# Mutating a minibinder against a nuclear transport factor 2 family protein

The target is a nuclear transport factor 2 family protein from Alphaproteobacteria.

Target sequence: MTVSGPVALVKRYHAALNQFDAAVITPMFAAEATYTSPSVGVLRGRDAIVAAMESYFTEFPDQVAEDETVELVAPNTVRCEWRLNATSTATGQPSVRRGVETLVLTEDGRILTIEVEDR

Starting binder sequence: SMRKYLEKAIKIIKKKGGSDEAKRLLKVIESFLKRHENASEEVVKRRARYLHRYVKPVLKKIKKQ

Computed backbone of the complex, before any changes:
């Protein structure tokens, strides 16, 4: 972890997502991390989260997400607002999503929880 | 360059790609290029990694028909 701490880590995570780099993303998660969203429900464990990401990358290989805000809201908690544009390989239909994402990090700087709300 | 590769893929798919898979992929490639029309070649190369992995086998299928 370099100078900026939690906000910098989350920005690196989002950059790695936009490059679809599962090998870079995987060690950013705590082994027992959880991911929650209205559309997916709860994914438990780093392996489940990464598998879901790889499925998502396969379906939406043109996706681009852009951060609108990335803010430290508690010592190890970052809140983001973003928008995402993608086109499904399964349907050929465009998808535009806006979300609010809250990430809690471990003390050693790994992602422990992600909670996403659609806007 | 990755941009030129994807532009060539569009041409191949439009000429020879009749499957539903190829038609859906065409839409995705066109969307990617539109979204990155002002991006540097370096950015395009980095962001097109999964798209490139998907395009290659589809083009191989088209070449086999």
């Amino acid at each position: 972890m370099t100078v900026s701490g939690p906000v910098a880590l989350v920005k690196r995570y989002h950059a790695a997502l936009n490059q679809f780099d599962a090998a870079v993303i995987t060690p950013m998660f705590a082994a027992e991390a959880t991911y929650t969203s209205p559309s997916v429900g709860v994914l438990r464990g780093r392996d489940a989260i990464v598998a879901a990401m790889e499925s998502y990358f396969t379906e939406f290989p043109d996706q681009v997400a852009e951060d609108e805000t990335v803010e430290l809201v508690a010592p190890n908690t970052v809140r983001c607002e973003w928008r995402l544009n993608a086109t499904s390989t399964a349907t050929g239909q465009p998808s535009v999503r806006r979300g609010v994402e809250t990430l809690v990090l471990t003390e050693d700087g790994r992602i422990l929880t992600i909670e996403v709300e659609d806007r | 360059s990755m941009r030129k590769y994807l532009e060539k893929a569009i041409k191949i798919i439009k000429k020879k790609g009749g499957s539903d898979e190829a038609k859906r992929l065409l839409k995705v490639i066109e969307s990617f290029l539109k979204r990155h029309e002002n991006a540097s070649e370096e950015v395009v190369k980095r962001r097109a990694r999964y798209l490139h992995r998907y395009v290659k086998p589809v083009l191989k299928k088209i070449k086999k028909q």

All structures and binding outcomes here come from computation, not from measurement.

1. What happens if the binder's third helix takes arginine 47 to alanine and leucine 51 to glutamate? The variant is predicted to bind worse, so the starting design remains the incumbent. Leu51 rests against target Pro61, while Arg47 only grazes the target. The variant cannot be placed reliably, perhaps because a charge suits the nonpolar proline ring poorly.

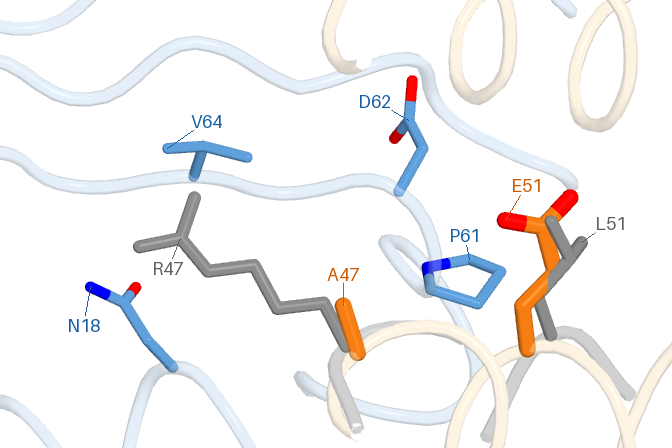
Arginine 47 to alanine and leucine 51 to glutamate near target Pro61 and Val64, with old side chains gray, new ones orange and target residues blue. Each close-up shows one of several predicted models, with close polar atoms joined by dashes; the text counts only contacts that most of the models share.

2. What about valine 28 to alanine in helix 2, with valine 43 to glutamate in helix 3? Predicted binding is worse. Val28 nestles among target Pro61, Asp62, Thr87 and Thr89, whereas Val43 has no lasting contact. No dependable pose emerges, but alanine may be too small to fill the space Val28 leaves.

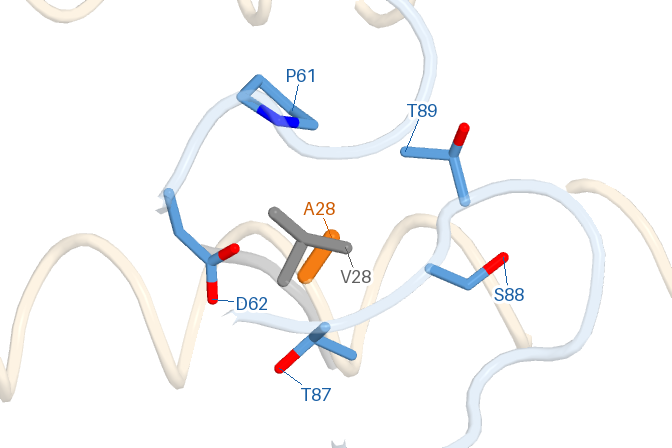
Valine 28 to alanine among target Pro61, Asp62, Thr87 and Thr89.

3. How does helix 3 respond to lysine 45 to glutamate and tyrosine 54 to phenylalanine? This design is predicted to bind better and becomes the incumbent. Position 45 makes no steady contact either way. Tyr54 touches target Thr89, and Phe54 adds Thr58, suggesting that a ring without a hydroxyl suits their methyl groups. Binder Arg47 and Arg53 also gain hydrogen bonds, to the target's Pro61 backbone and Thr58 respectively, though neither mutation can take sole credit.

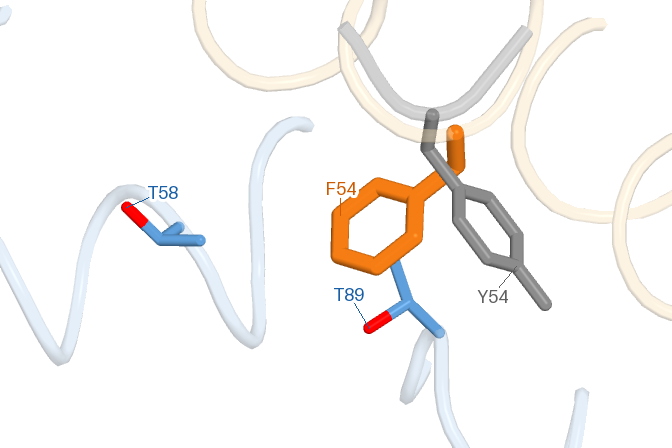
Tyrosine 54 to phenylalanine beside target Thr58 and Thr89.

4. What follows from phenylalanine 32 to histidine and arginine 35 to leucine, both in helix 2? The pair is predicted to bind far worse. In the incumbent, Phe32 lies against target Asp62, while Arg35 forms a salt bridge with that aspartate and hydrogen bonds to the target backbone at Asp62 and Asn85. Leucine's side chain can make none of these bonds, which may be why the variant's pose is uncertain.

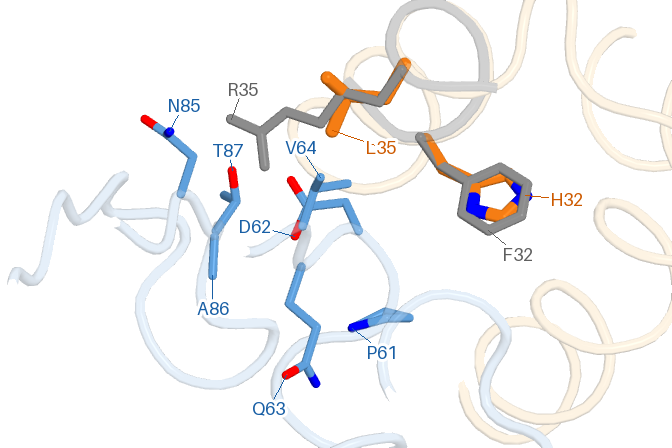
Phenylalanine 32 to histidine and arginine 35 to leucine near target Asp62 and Asn85.

5. And if the same helix takes serine 31 to glycine and arginine 35 to tryptophan? Binding is expected to be far worse. Both original residues hydrogen bond to target Asp62, and the variant finds no convincing placement. Tryptophan lacks arginine's charge, and glycine removes a hydroxyl and can loosen a helix, so either could contribute.

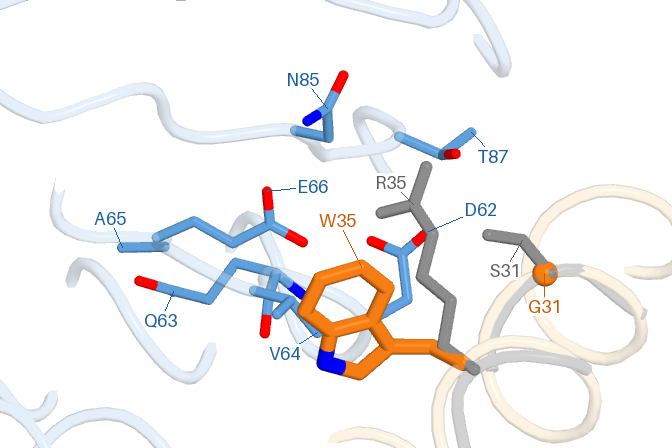
Serine 31 to glycine and arginine 35 to tryptophan near target Asp62, Asn85 and Thr87.

6. What do valine 28 to glutamine and, in helix 3, arginine 46 to serine do? They make predicted binding far worse. Val28 sits against target Pro61, Thr87 and Thr89, while Arg46 bonds to the target's Gln19 backbone and pairs with Asp21. The new contacts are uncertain, but burying a polar amide and losing a salt bridge are both plausible costs.

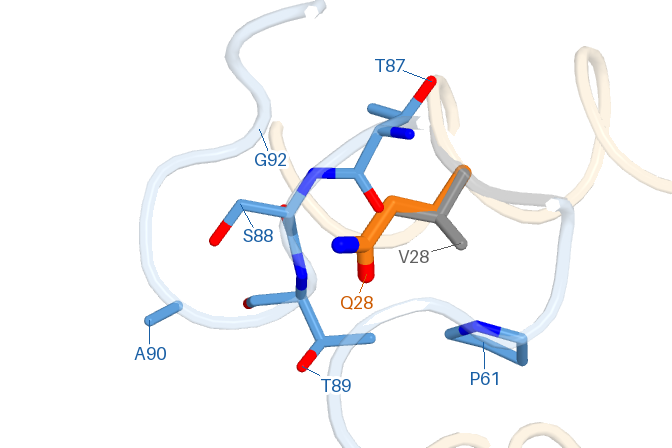
Valine 28 to glutamine among target Pro61, Thr87 and Thr89.

7. How does arginine 35 to threonine fare alongside valine 43 to histidine? The design is predicted to bind worse, with no settled pose. In the incumbent, Val43 touches target Gln19 and Arg35 pairs with target Asp62. Short, neutral threonine cannot replace that salt bridge, though the histidine may share the blame.

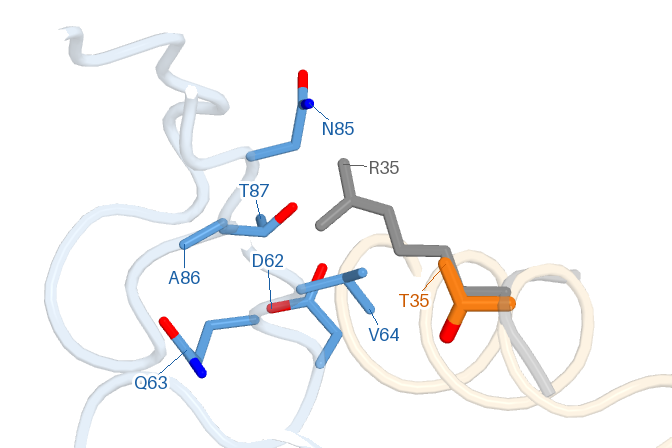
Arginine 35 to threonine near target Asp62, Val64 and Asn85.

8. What comes of arginine 24 to methionine in helix 2 and arginine 53 to histidine in helix 3? Modelled binding is worse. Arg24 donates a hydrogen bond to the target's Ala90 backbone, and Arg53 donates one to target Thr58. Methionine's side chain has no donor and histidine has less reach, possibly explaining why the variant lacks a trustworthy pose.

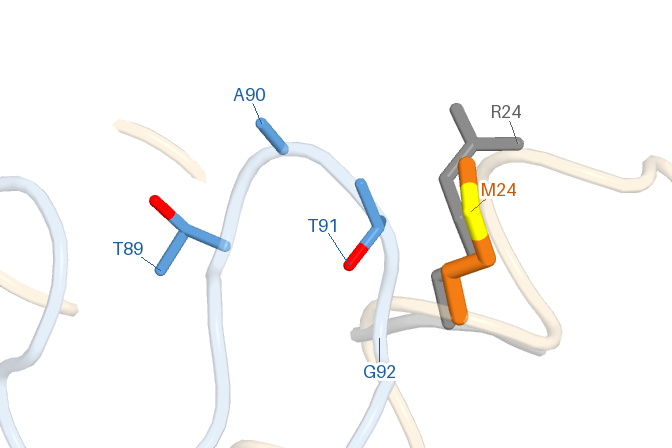
Arginine 24 to methionine beside target Ala90, Thr91 and Gly92.

9. What does arginine 49 to tyrosine, in helix 3, do on its own? The variant is predicted to bind worse and cannot be positioned with confidence. Arg49 has no consistent target contact in this incumbent, so the contacts do not explain the result.

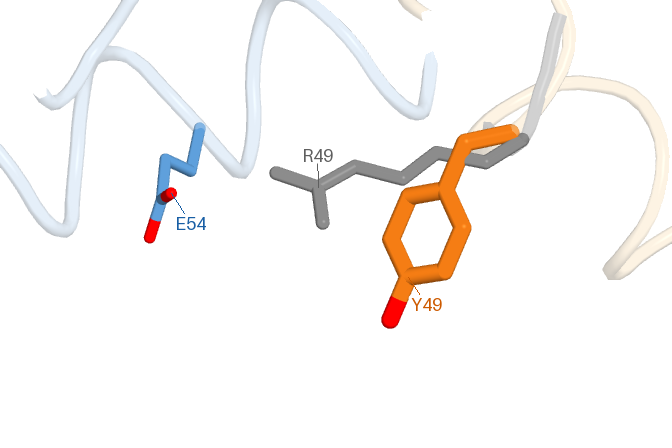
Arginine 49 to tyrosine near target Glu54.

10. What if helix 3 takes tyrosine 50 to glycine and phenylalanine 54 to leucine? The result is predicted to bind far better and is the new incumbent. Tyr50 contacts target Phe20, Phe57 and Thr58 and hydrogen bonds to target Glu54; Gly50 only brushes Phe20 and Pro61. Leu54 keeps target Thr58 and trades Thr89 for Pro61, while binder Arg24 gains a hydrogen bond to the Thr89 backbone. Shedding two rings may let the helices settle more comfortably despite the lost contacts, but the mutations' effects cannot be separated.

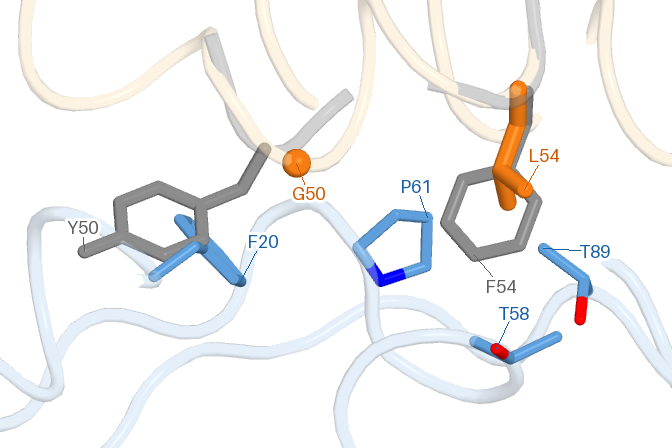
Tyrosine 50 to glycine and phenylalanine 54 to leucine near target Phe20, Thr58 and Pro61.

11. Where do asparagine 38 to aspartate, in a binder loop, and leucine 54 to histidine lead? They lead to far worse predicted binding. Position 38 has no steady contact before or after. His54 keeps leucine's contacts with target Thr58 and Pro61 and adds a hydrogen bond to the Thr58 backbone, while binder Arg46 loses target Gln19. The new bond may not repay the cost of stripping water from a polar ring, although the added charge at 38 could also matter.

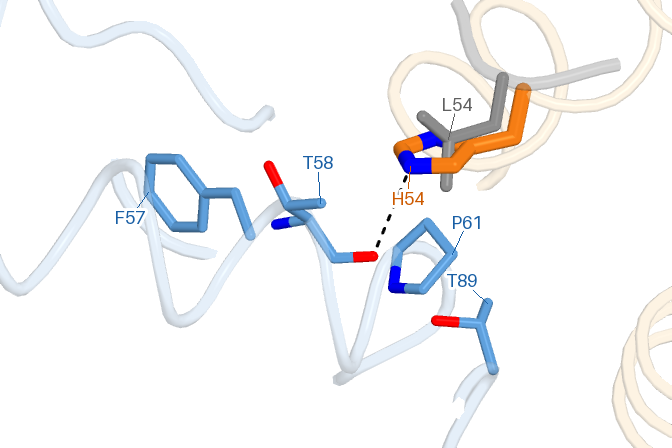
Leucine 54 to histidine beside target Thr58 and Pro61.

12. What about phenylalanine 32 to lysine with arginine 46 to serine? This variant is predicted to bind far worse, and its placement is unresolved. In the incumbent, Phe32 leans on target Asp62 and Arg46 on target Gln19, and either loss could matter. Putting a lysine near an aspartate evidently does not guarantee a gain.

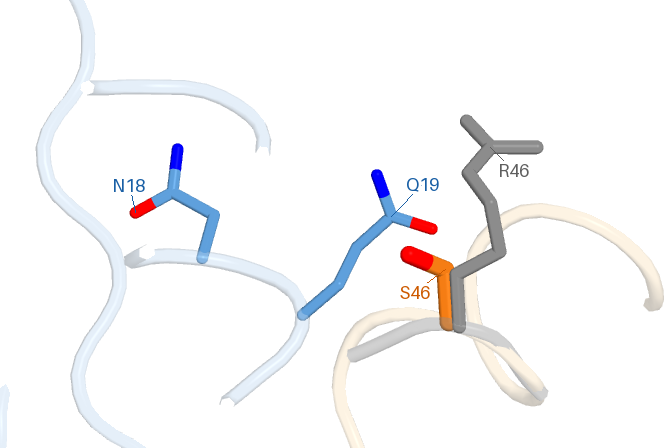
Arginine 46 to serine near target Asn18 and Gln19.

13. How do valine 28 to histidine and arginine 46 to leucine compare with the incumbent? Computed binding is far worse, without a reliable pose. Val28 fits against target Asp62, Thr87 and Thr89, where histidine may be too large or too polar. Leucine may also fail to replace Arg46 against target Gln19.

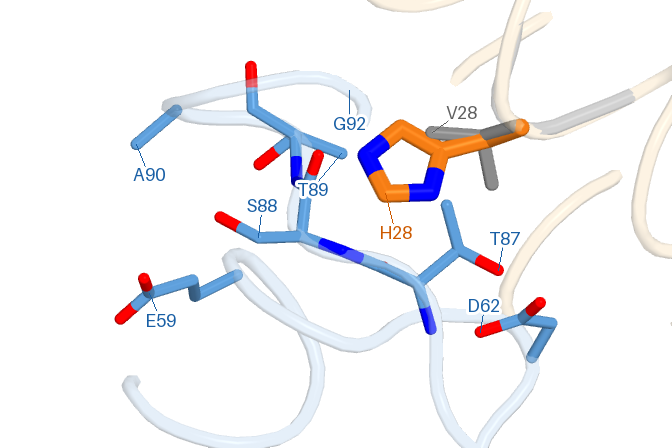
Valine 28 to histidine among target Asp62, Thr87 and Thr89.

14. What is the effect of leucine 25 to isoleucine in helix 2? The design is predicted to bind far worse. Neither side chain steadily touches the target, so the contacts offer no explanation. Isoleucine branches closer to the backbone and might disturb the binder's own packing.

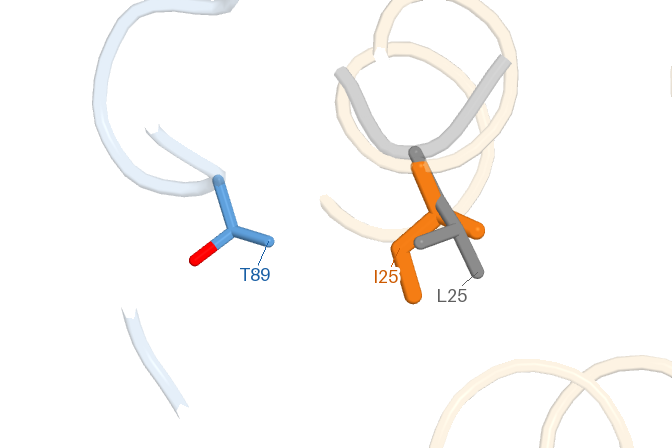
Leucine 25 to isoleucine, shown with target Thr89.

15. What happens with phenylalanine 32 to histidine and arginine 53 to phenylalanine? The prediction is far worse binding, with no clear bound arrangement. Phe32 meets target Asp62, and Arg53 in this incumbent hydrogen bonds to the target's Phe20 backbone. A phenyl ring cannot make that bond, and histidine may be a poor substitute for nonpolar bulk at 32.

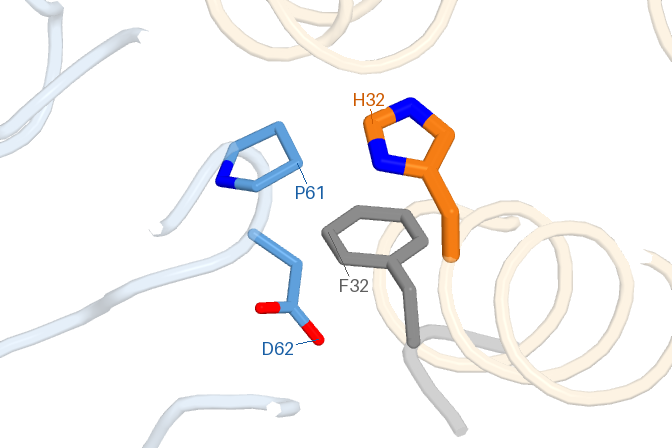
Phenylalanine 32 to histidine beside target Pro61 and Asp62.

16. How does serine 31 to asparagine fare by itself? It is predicted to bind better, and this design becomes the incumbent. Ser31 both presses against target Thr87 and hydrogen bonds to it, while Asn31 keeps just the bond. The longer amide may offer better bonding geometry, but no added contact accounts for the gain.

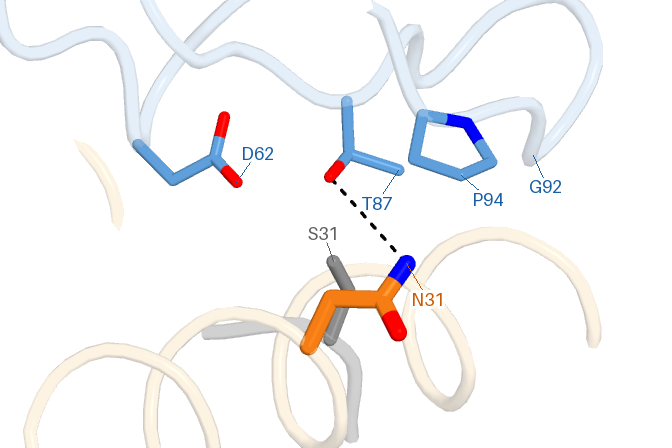
Serine 31 to asparagine near target Asp62 and Thr87.

17. What follows from arginine 35 to lysine with arginine 49 to leucine? Binding is expected to be far worse, and the pose is doubtful. In the incumbent, Arg35 engages both the charge and the backbone of target Asp62, and Arg49 forms a salt bridge with target Asp21. Lysine keeps the charge but may miss arginine's spread of hydrogen bonds, while leucine gives up the charge at 49.

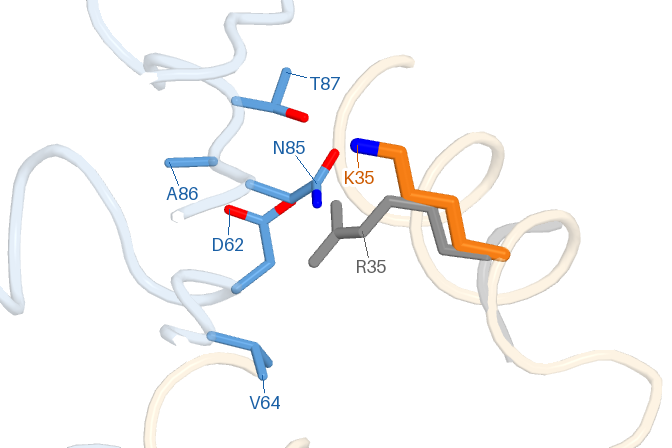
Arginine 35 to lysine near target Asp62 and Asn85.

The best design overall comes from round 16 and carries serine 31 to asparagine, lysine 45 to glutamate, tyrosine 50 to glycine and tyrosine 54 to leucine. It is predicted to bind far better than the start, with a confidently modelled interface.

Final binder sequence: SMRKYLEKAIKIIKKKGGSDEAKRLLKVIENFLKRHENASEEVVERRARGLHRLVKPVLKKIKKQ

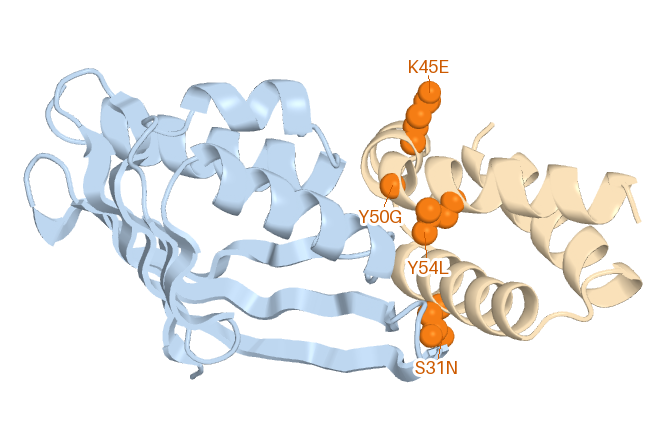
The final complex, with the target pale blue, the binder pale orange and side chains that differ from the start as orange spheres.

So what does this target want from a binder? On helix 2, the predictions favor compact, nonpolar Val28 against target Pro61, Asp62, Thr87 and Thr89, with aromatic Phe32 and charged Arg35 meeting target Asp62. They also favor hydrogen bonds from Asn31 to target Thr87 and from Arg24 to the target backbone at Thr89 and Ala90.

On helix 3, they favor tiny Gly50 together with nonpolar Leu54, which lies against target Thr58 and Pro61, while Leu51 also covers that proline. Binder arginines 46, 47, 49 and 53 reach target Gln19, Glu66, Asp21 and the Phe20 backbone, respectively.

The predictions disfavor designs that replace these arginines or those on helix 2, shrink or enlarge position 28, or put polar side chains at 32, 51 or 54. Most of that evidence comes from paired mutations, so each position's role is an inference. They also favor keeping Leu25, a reminder that a residue can matter without steadily touching the target.